Nanobody design against phosphocarrier protein HPr

The target is phosphocarrier protein HPr: MSEATRTVTVASSSGLHARPASLFVQTVTASGHQVTIAKGDKSVNAASILGLLGLGVNTGDEVVLTVSGDDAETTADSLVEFLTTDHDVA

The starting nanobody, numbered sequentially along its chain, is: QVQLQESGGGLVQAGGSLRLSCAASGNISSIIAMGWYRQAPGKERELVASILSTGGTNYADSVKGRFTISRDNAKNTVYLQMNSLKPEDTAVYYCAAAVYSLDGSGLPPEELYEYWGQGTQVTVSS

All structures and binding effects described here are computed, not measured.

The first candidate combines S29->D, N58->H and Y59->W. In the binder, S29 has no steady contact, N58 rests against target H33, and the Y59 backbone hydrogen-bonds to target D71. Predicted binding is much weaker. No reliable pose emerges, so the responsible replacement cannot be identified.

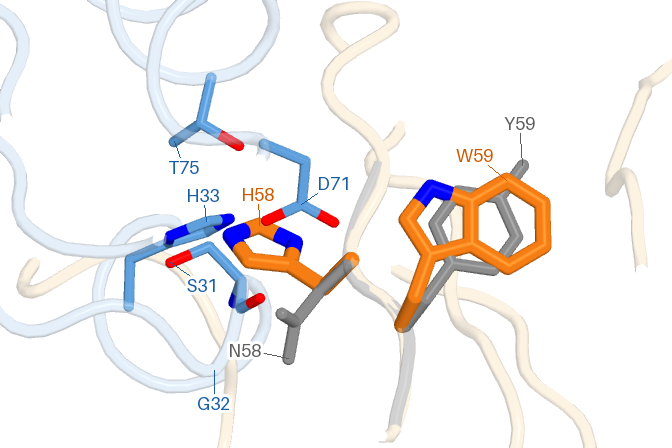
N58->H and Y59->W overlaid on the earlier pose near target H33 and D71, with old side chains gray, new ones orange and target residues blue. Only one of the repeated predictions is pictured each time, with dashes for its possible hydrogen bonds; only those that persist from model to model count as bonds in the text.

The next candidate makes A33->G, L52->Y and G56->D. A33 grazes target A30, L52 lies against target T27, A30 and S31, and the G56 backbone bonds to target S78. The calculation strongly disfavors the set and finds no dependable pose. Tyrosine and aspartate may crowd the two target helices.

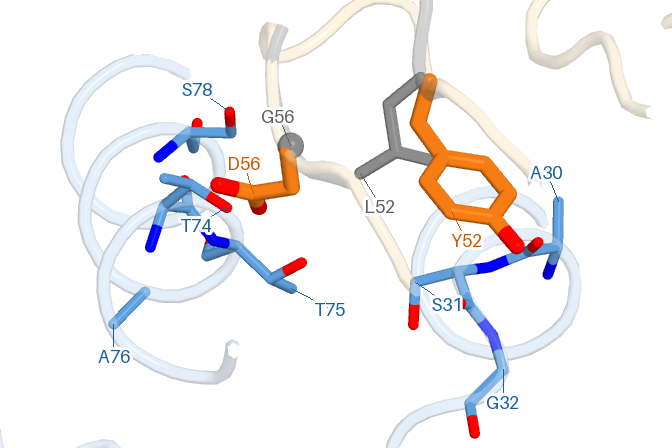
L52->Y and G56->D overlaid on the earlier pose near target A30, S31 and S78.

T54->Y, Y59->F and Y113->L alter residues that hydrogen-bond to target S78, D71 and the A30 backbone, respectively. Together they are predicted to be very damaging. The pose is unresolved, though leucine has no side-chain group able to bond to A30.

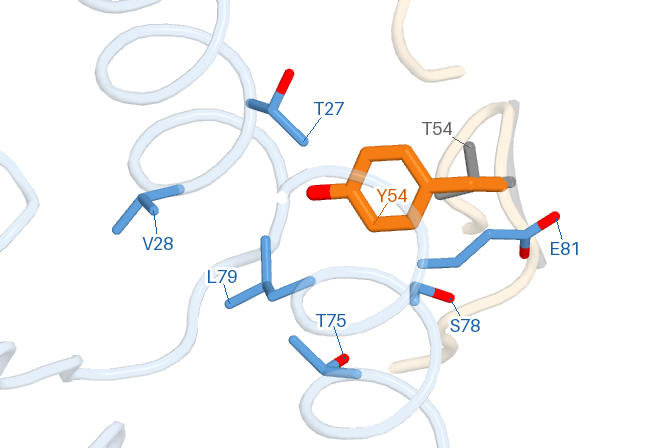
T54->Y overlaid on the earlier pose near target S78 and E81.

N58->H is paired with S101->R, changing the contact with target H33 and a residue whose backbone bonds to target Q26. Predicted binding is stronger, and this becomes the best design so far. H58 lies against target G32 and H33 and hydrogen-bonds to the G32 backbone and D71. R101 keeps the Q26 bond, while binder G56 loses its bond to target S78. Histidine bridging two target loops plausibly explains the gain, although its effect is not isolated.

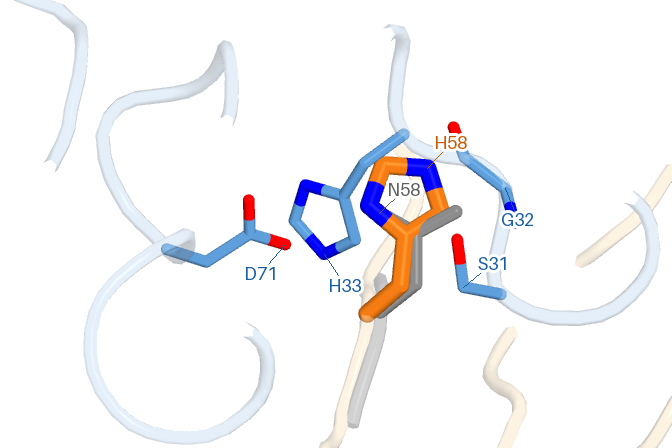
N58->H beside target G32, H33 and D71.

L52->W and G104->A enlarge the residue facing target T27, A30 and S31 and a glycine that skims target Q26. The pair is predicted to weaken binding greatly. With no trustworthy pose, crowding by tryptophan is only a guess.

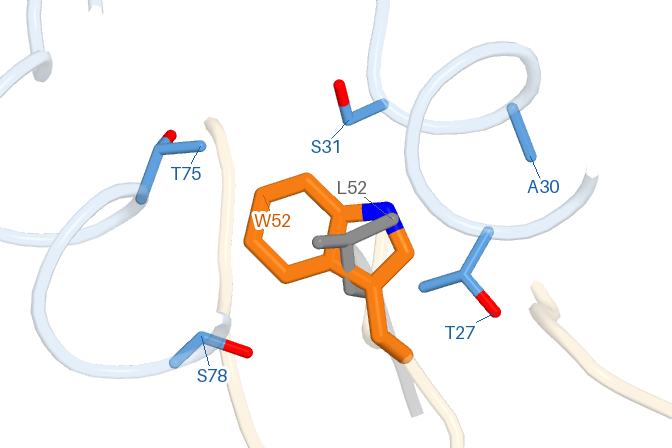
L52->W near target T27, A30 and S31.

Another candidate carries I32->L, L52->V and Y100->K. The old residues line one target helix: I32 at Q26 and A30, L52 at T27, A30 and S31, and Y100 at S22, L23 and Q26. Predicted binding is weaker. L32 and V52 both miss A30, K100 retains only L23, and binder S105 loses its hydrogen bond to S22. Thinner coverage of the helix probably outweighs small gains elsewhere.

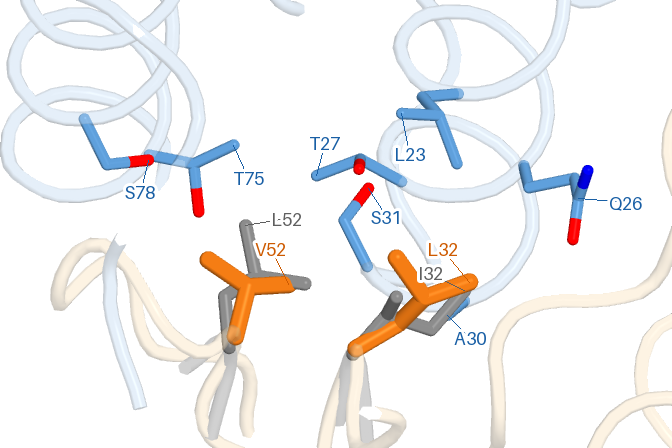
L52->V and I32->L near target Q26, T27 and A30.

T57->N, Y59->H and G104->H follow. T57 bonds through its backbone to target H33, T74 and T75 and through its hydroxyl to T74; Y59 bonds to target D71, and G104 skims target Q26. The calculation disfavors this candidate. H59 keeps its backbone bond and H104 meets Q26, but N57 loses the H33 bond and the side-chain bond to T74, while binder L52 leaves target A30. These losses may explain the decline.

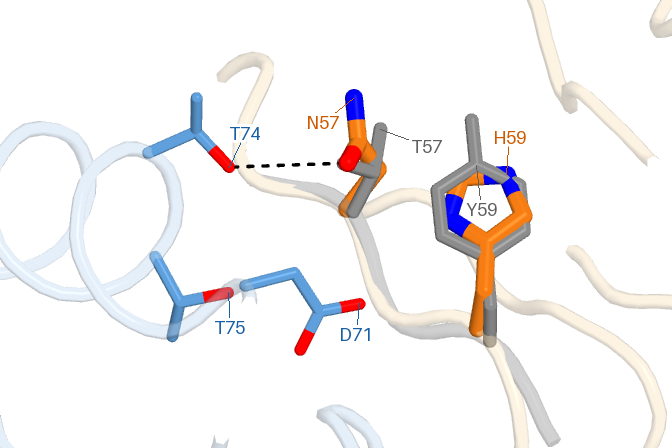
T57->N and Y59->H near target D71, T74 and T75.

T57->S, H58->L and A98->W change the partner of target T74, the bridge between target G32 and D71, and a marginal contact with target A30. Predicted binding is far weaker, and no pose is credible. Leucine cannot make histidine's side-chain hydrogen bonds, and tryptophan may not fit.

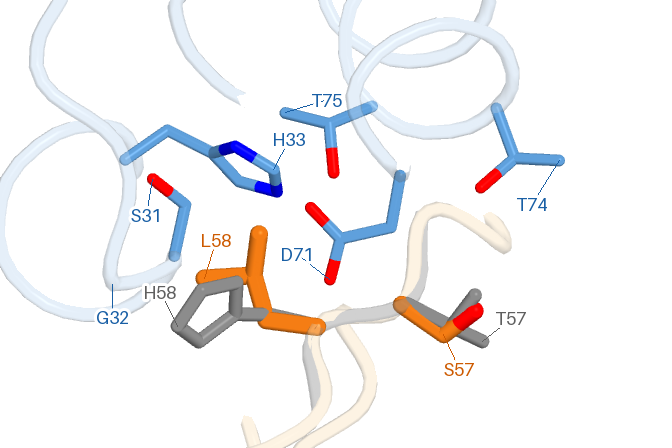
H58->L and T57->S overlaid on the earlier pose near target H33, D71 and T74.

I32->M and L52->F replace the two aliphatic residues that share target A30. They are heavily disfavored by the calculation. The pose is uncertain, but the result again suggests little room for a ring at binder position 52.

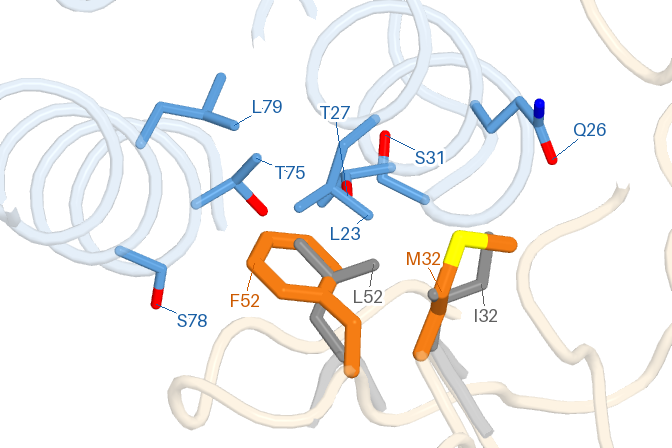
L52->F and I32->M near target Q26, T27 and S31.

Y59->W, P109->N and E114->K come next. Y59 makes its backbone bond to target D71, P109 leans on target T29, and E114 has no steady partner. The combination is predicted to be advantageous and becomes the best design so far. W59 adds close contact with D71, N109 hydrogen-bonds to the backbone of target T29 and A30, and binder G56 regains target S78. K114 makes no lasting contact. Unlike proline, asparagine can donate hydrogen bonds to carbonyls near the helix end, which may contribute. Since H58 and W59 now coexist, the first candidate's result may trace to S29->D.

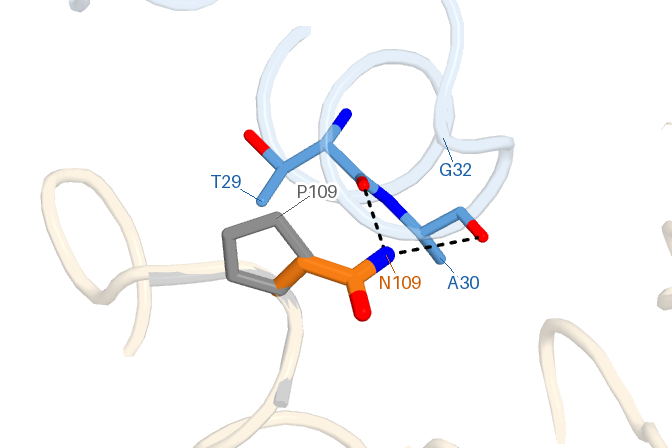
P109->N beside target T29, A30 and G32.

L52->N, W59->E and L112->N put polar groups at contacts with target T27, A30 and S31, with D71, and with Q26 and T29, respectively. Predicted binding is much weaker. No pose is settled; lost hydrophobic surface and repulsion between binder E59 and target D71 are possible causes.

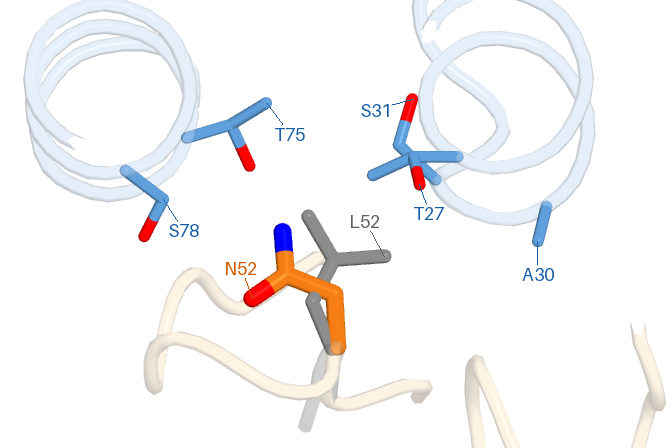
L52->N overlaid on the earlier pose near target T27, A30 and S31.

T57->H, W59->N and R101->H alter residues bonded to target T74 and T75, D71, and Q26, respectively. The calculation strongly disfavors them. H57 bonds to target H33 and T74 and presses on D71, N59 bonds to D71, and H101 keeps Q26. However, the T75 bond disappears, binder H58 loses D71, and binder S105 loses its bond to target S22. The new residues may displace H58 from its acidic partner.

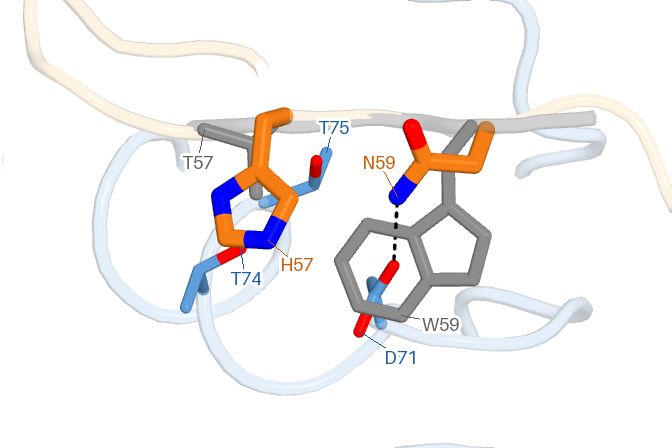
T57->H and W59->N near target D71, T74 and T75.

I32->M returns with Y100->H, at the contacts with target Q26 and A30 and with target S22, L23 and Q26. The pair is predicted to be tolerated, with about the same binding, and is not carried forward. M32 loses A30, which binder L112 picks up, while H100 hydrogen-bonds to S22 and Q26 and still meets L23. Gains and losses may balance, making L52->F the likelier problem in the earlier pairing.

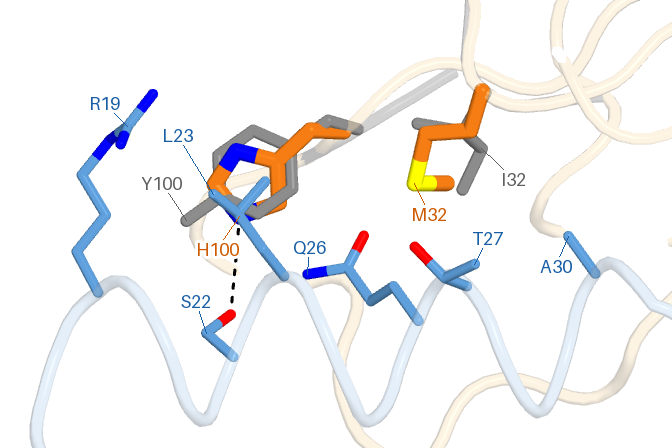
Y100->H and I32->M near target S22, L23 and Q26.

L52->M is tested with S105->K and G106->P. L52 covers target T27, A30 and S31, S105 bonds to target S22 and touches I49, and G106 brushes target V25. This set is predicted to weaken binding sharply. It yields no reliable pose; a long lysine and rigid proline could distort the binder's CDR3 loop.

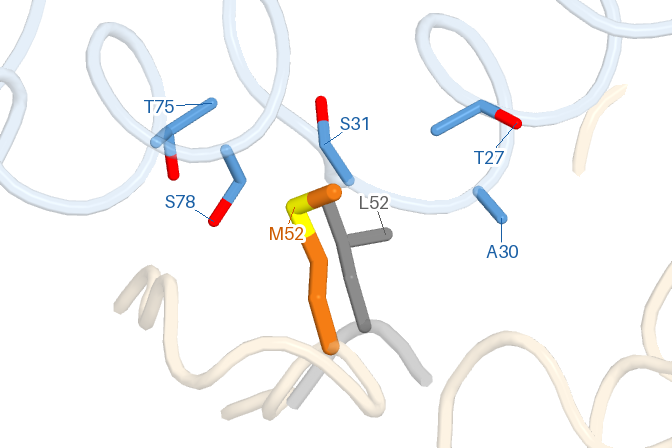
L52->M near target T27, A30 and S31.

L52->T and Y113->E replace two residues touching target A30, with Y113 also bonding to its backbone. Predicted binding is far weaker, and the placement is uncertain. Both replacements probably strip nonpolar cover from the alanine.

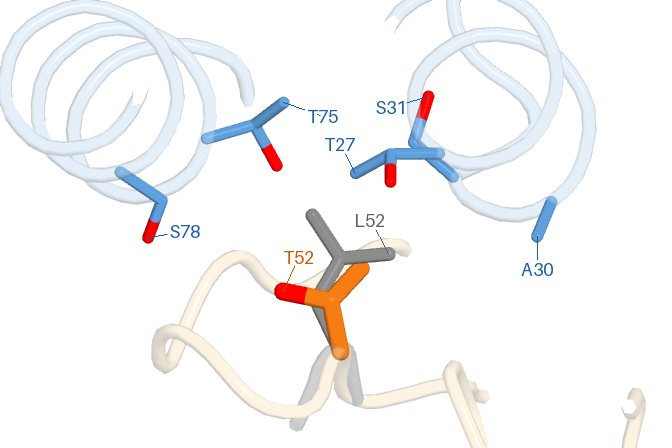
L52->T overlaid on the earlier pose near target T27, A30 and S31.

H58->N and W59->Y restore starting residues, alongside R101->S, which does the same. H58 bonds to target H33 and D71, W59 also engages D71, and R101 bonds to target Q26. The reversal is predicted to be very damaging. N58 loses both hydrogen bonds and Y59 only grazes D71, although S101 keeps Q26. Binder S105 and N109 also lose contacts. A looser hold on D71 is a likely contributor.

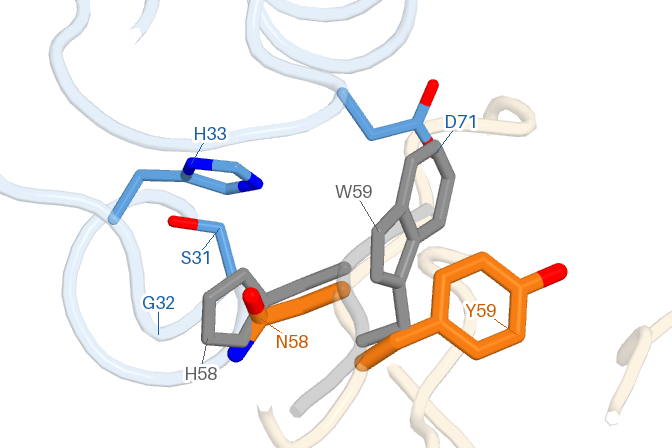
H58->N and W59->Y near target G32, H33 and D71.

A33->Y and G56->L add bulk at a slight contact with target A30 and a backbone bond to target S78. The calculation strongly disfavors the pair and cannot place it with confidence. As with G56->D, a side chain may obstruct the close approach to S78.

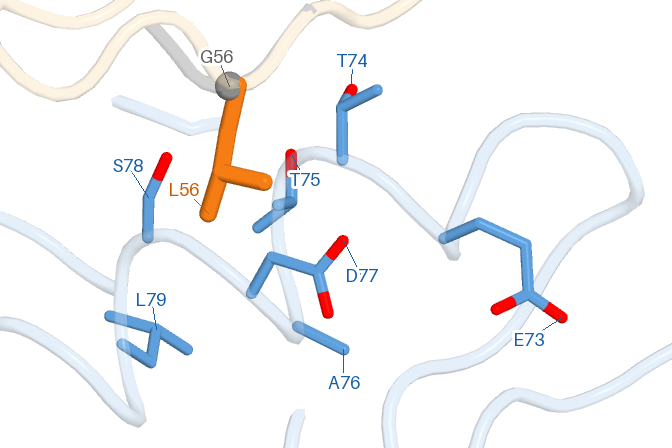
G56->L overlaid on the earlier pose near target T74, T75 and S78.

A33->V, G104->Q and L107->S change residues that only skim target A30, Q26 and T29, respectively. Predicted binding is much weaker. V33 meets target T27 and A30 and Q104 meets Q26, while S107 remains marginal. Yet binder I32 loses A30, and binder T57 loses its bonds to target T74 while gaining one to D71. The added bulk may shift the whole nanobody.

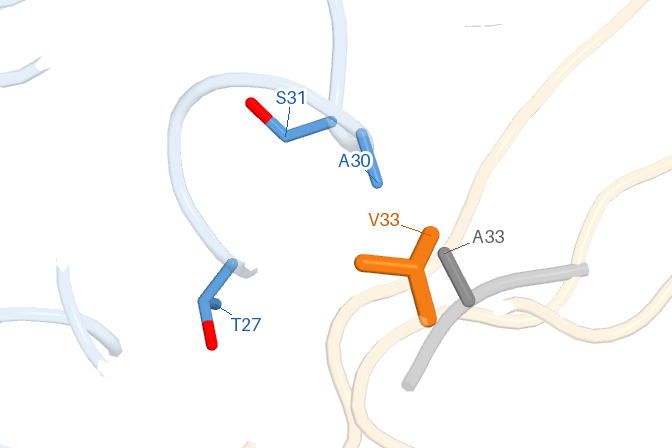
A33->V beside target T27, A30 and S31.

The best design overall carries N58->H, Y59->W, S101->R, P109->N and E114->K. Its predicted binding is far stronger than at the start, and its modelled interface is moderately confident.

Its sequence is: QVQLQESGGGLVQAGGSLRLSCAASGNISSIIAMGWYRQAPGKERELVASILSTGGTHWADSVKGRFTISRDNAKNTVYLQMNSLKPEDTAVYYCAAAVYRLDGSGLPNEELYKYWGQGTQVTVSS

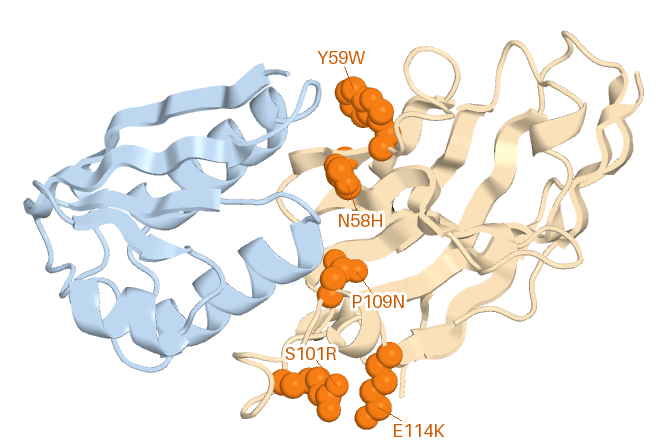
The final complex, with the target pale blue, the binder pale orange and side chains that differ from the start as orange spheres.

The predictions favor snug nonpolar cover of the target helix from S22 to S31, supplied by binder I32, L52, Y100, L112 and Y113. Leucine appears best at 52, since every candidate replacing it does worse, though always with other changes present. Methionine at 32 and histidine at 100 are tolerated together. Hydrogen bonds from binder S105, N109, Y113 and the backbone of R101 secure this helix.

On the neighboring surface, the predictions favor binder histidine at 58 and tryptophan at 59 against target D71, lysine at 64 opposite target D70, threonine at 57 for target T74, and compact T54 and G56 beside target S78. They argue against extra bulk at binder positions 33, 52 and 56, polar replacements around target A30, and acidic side chains near target D70 and D71.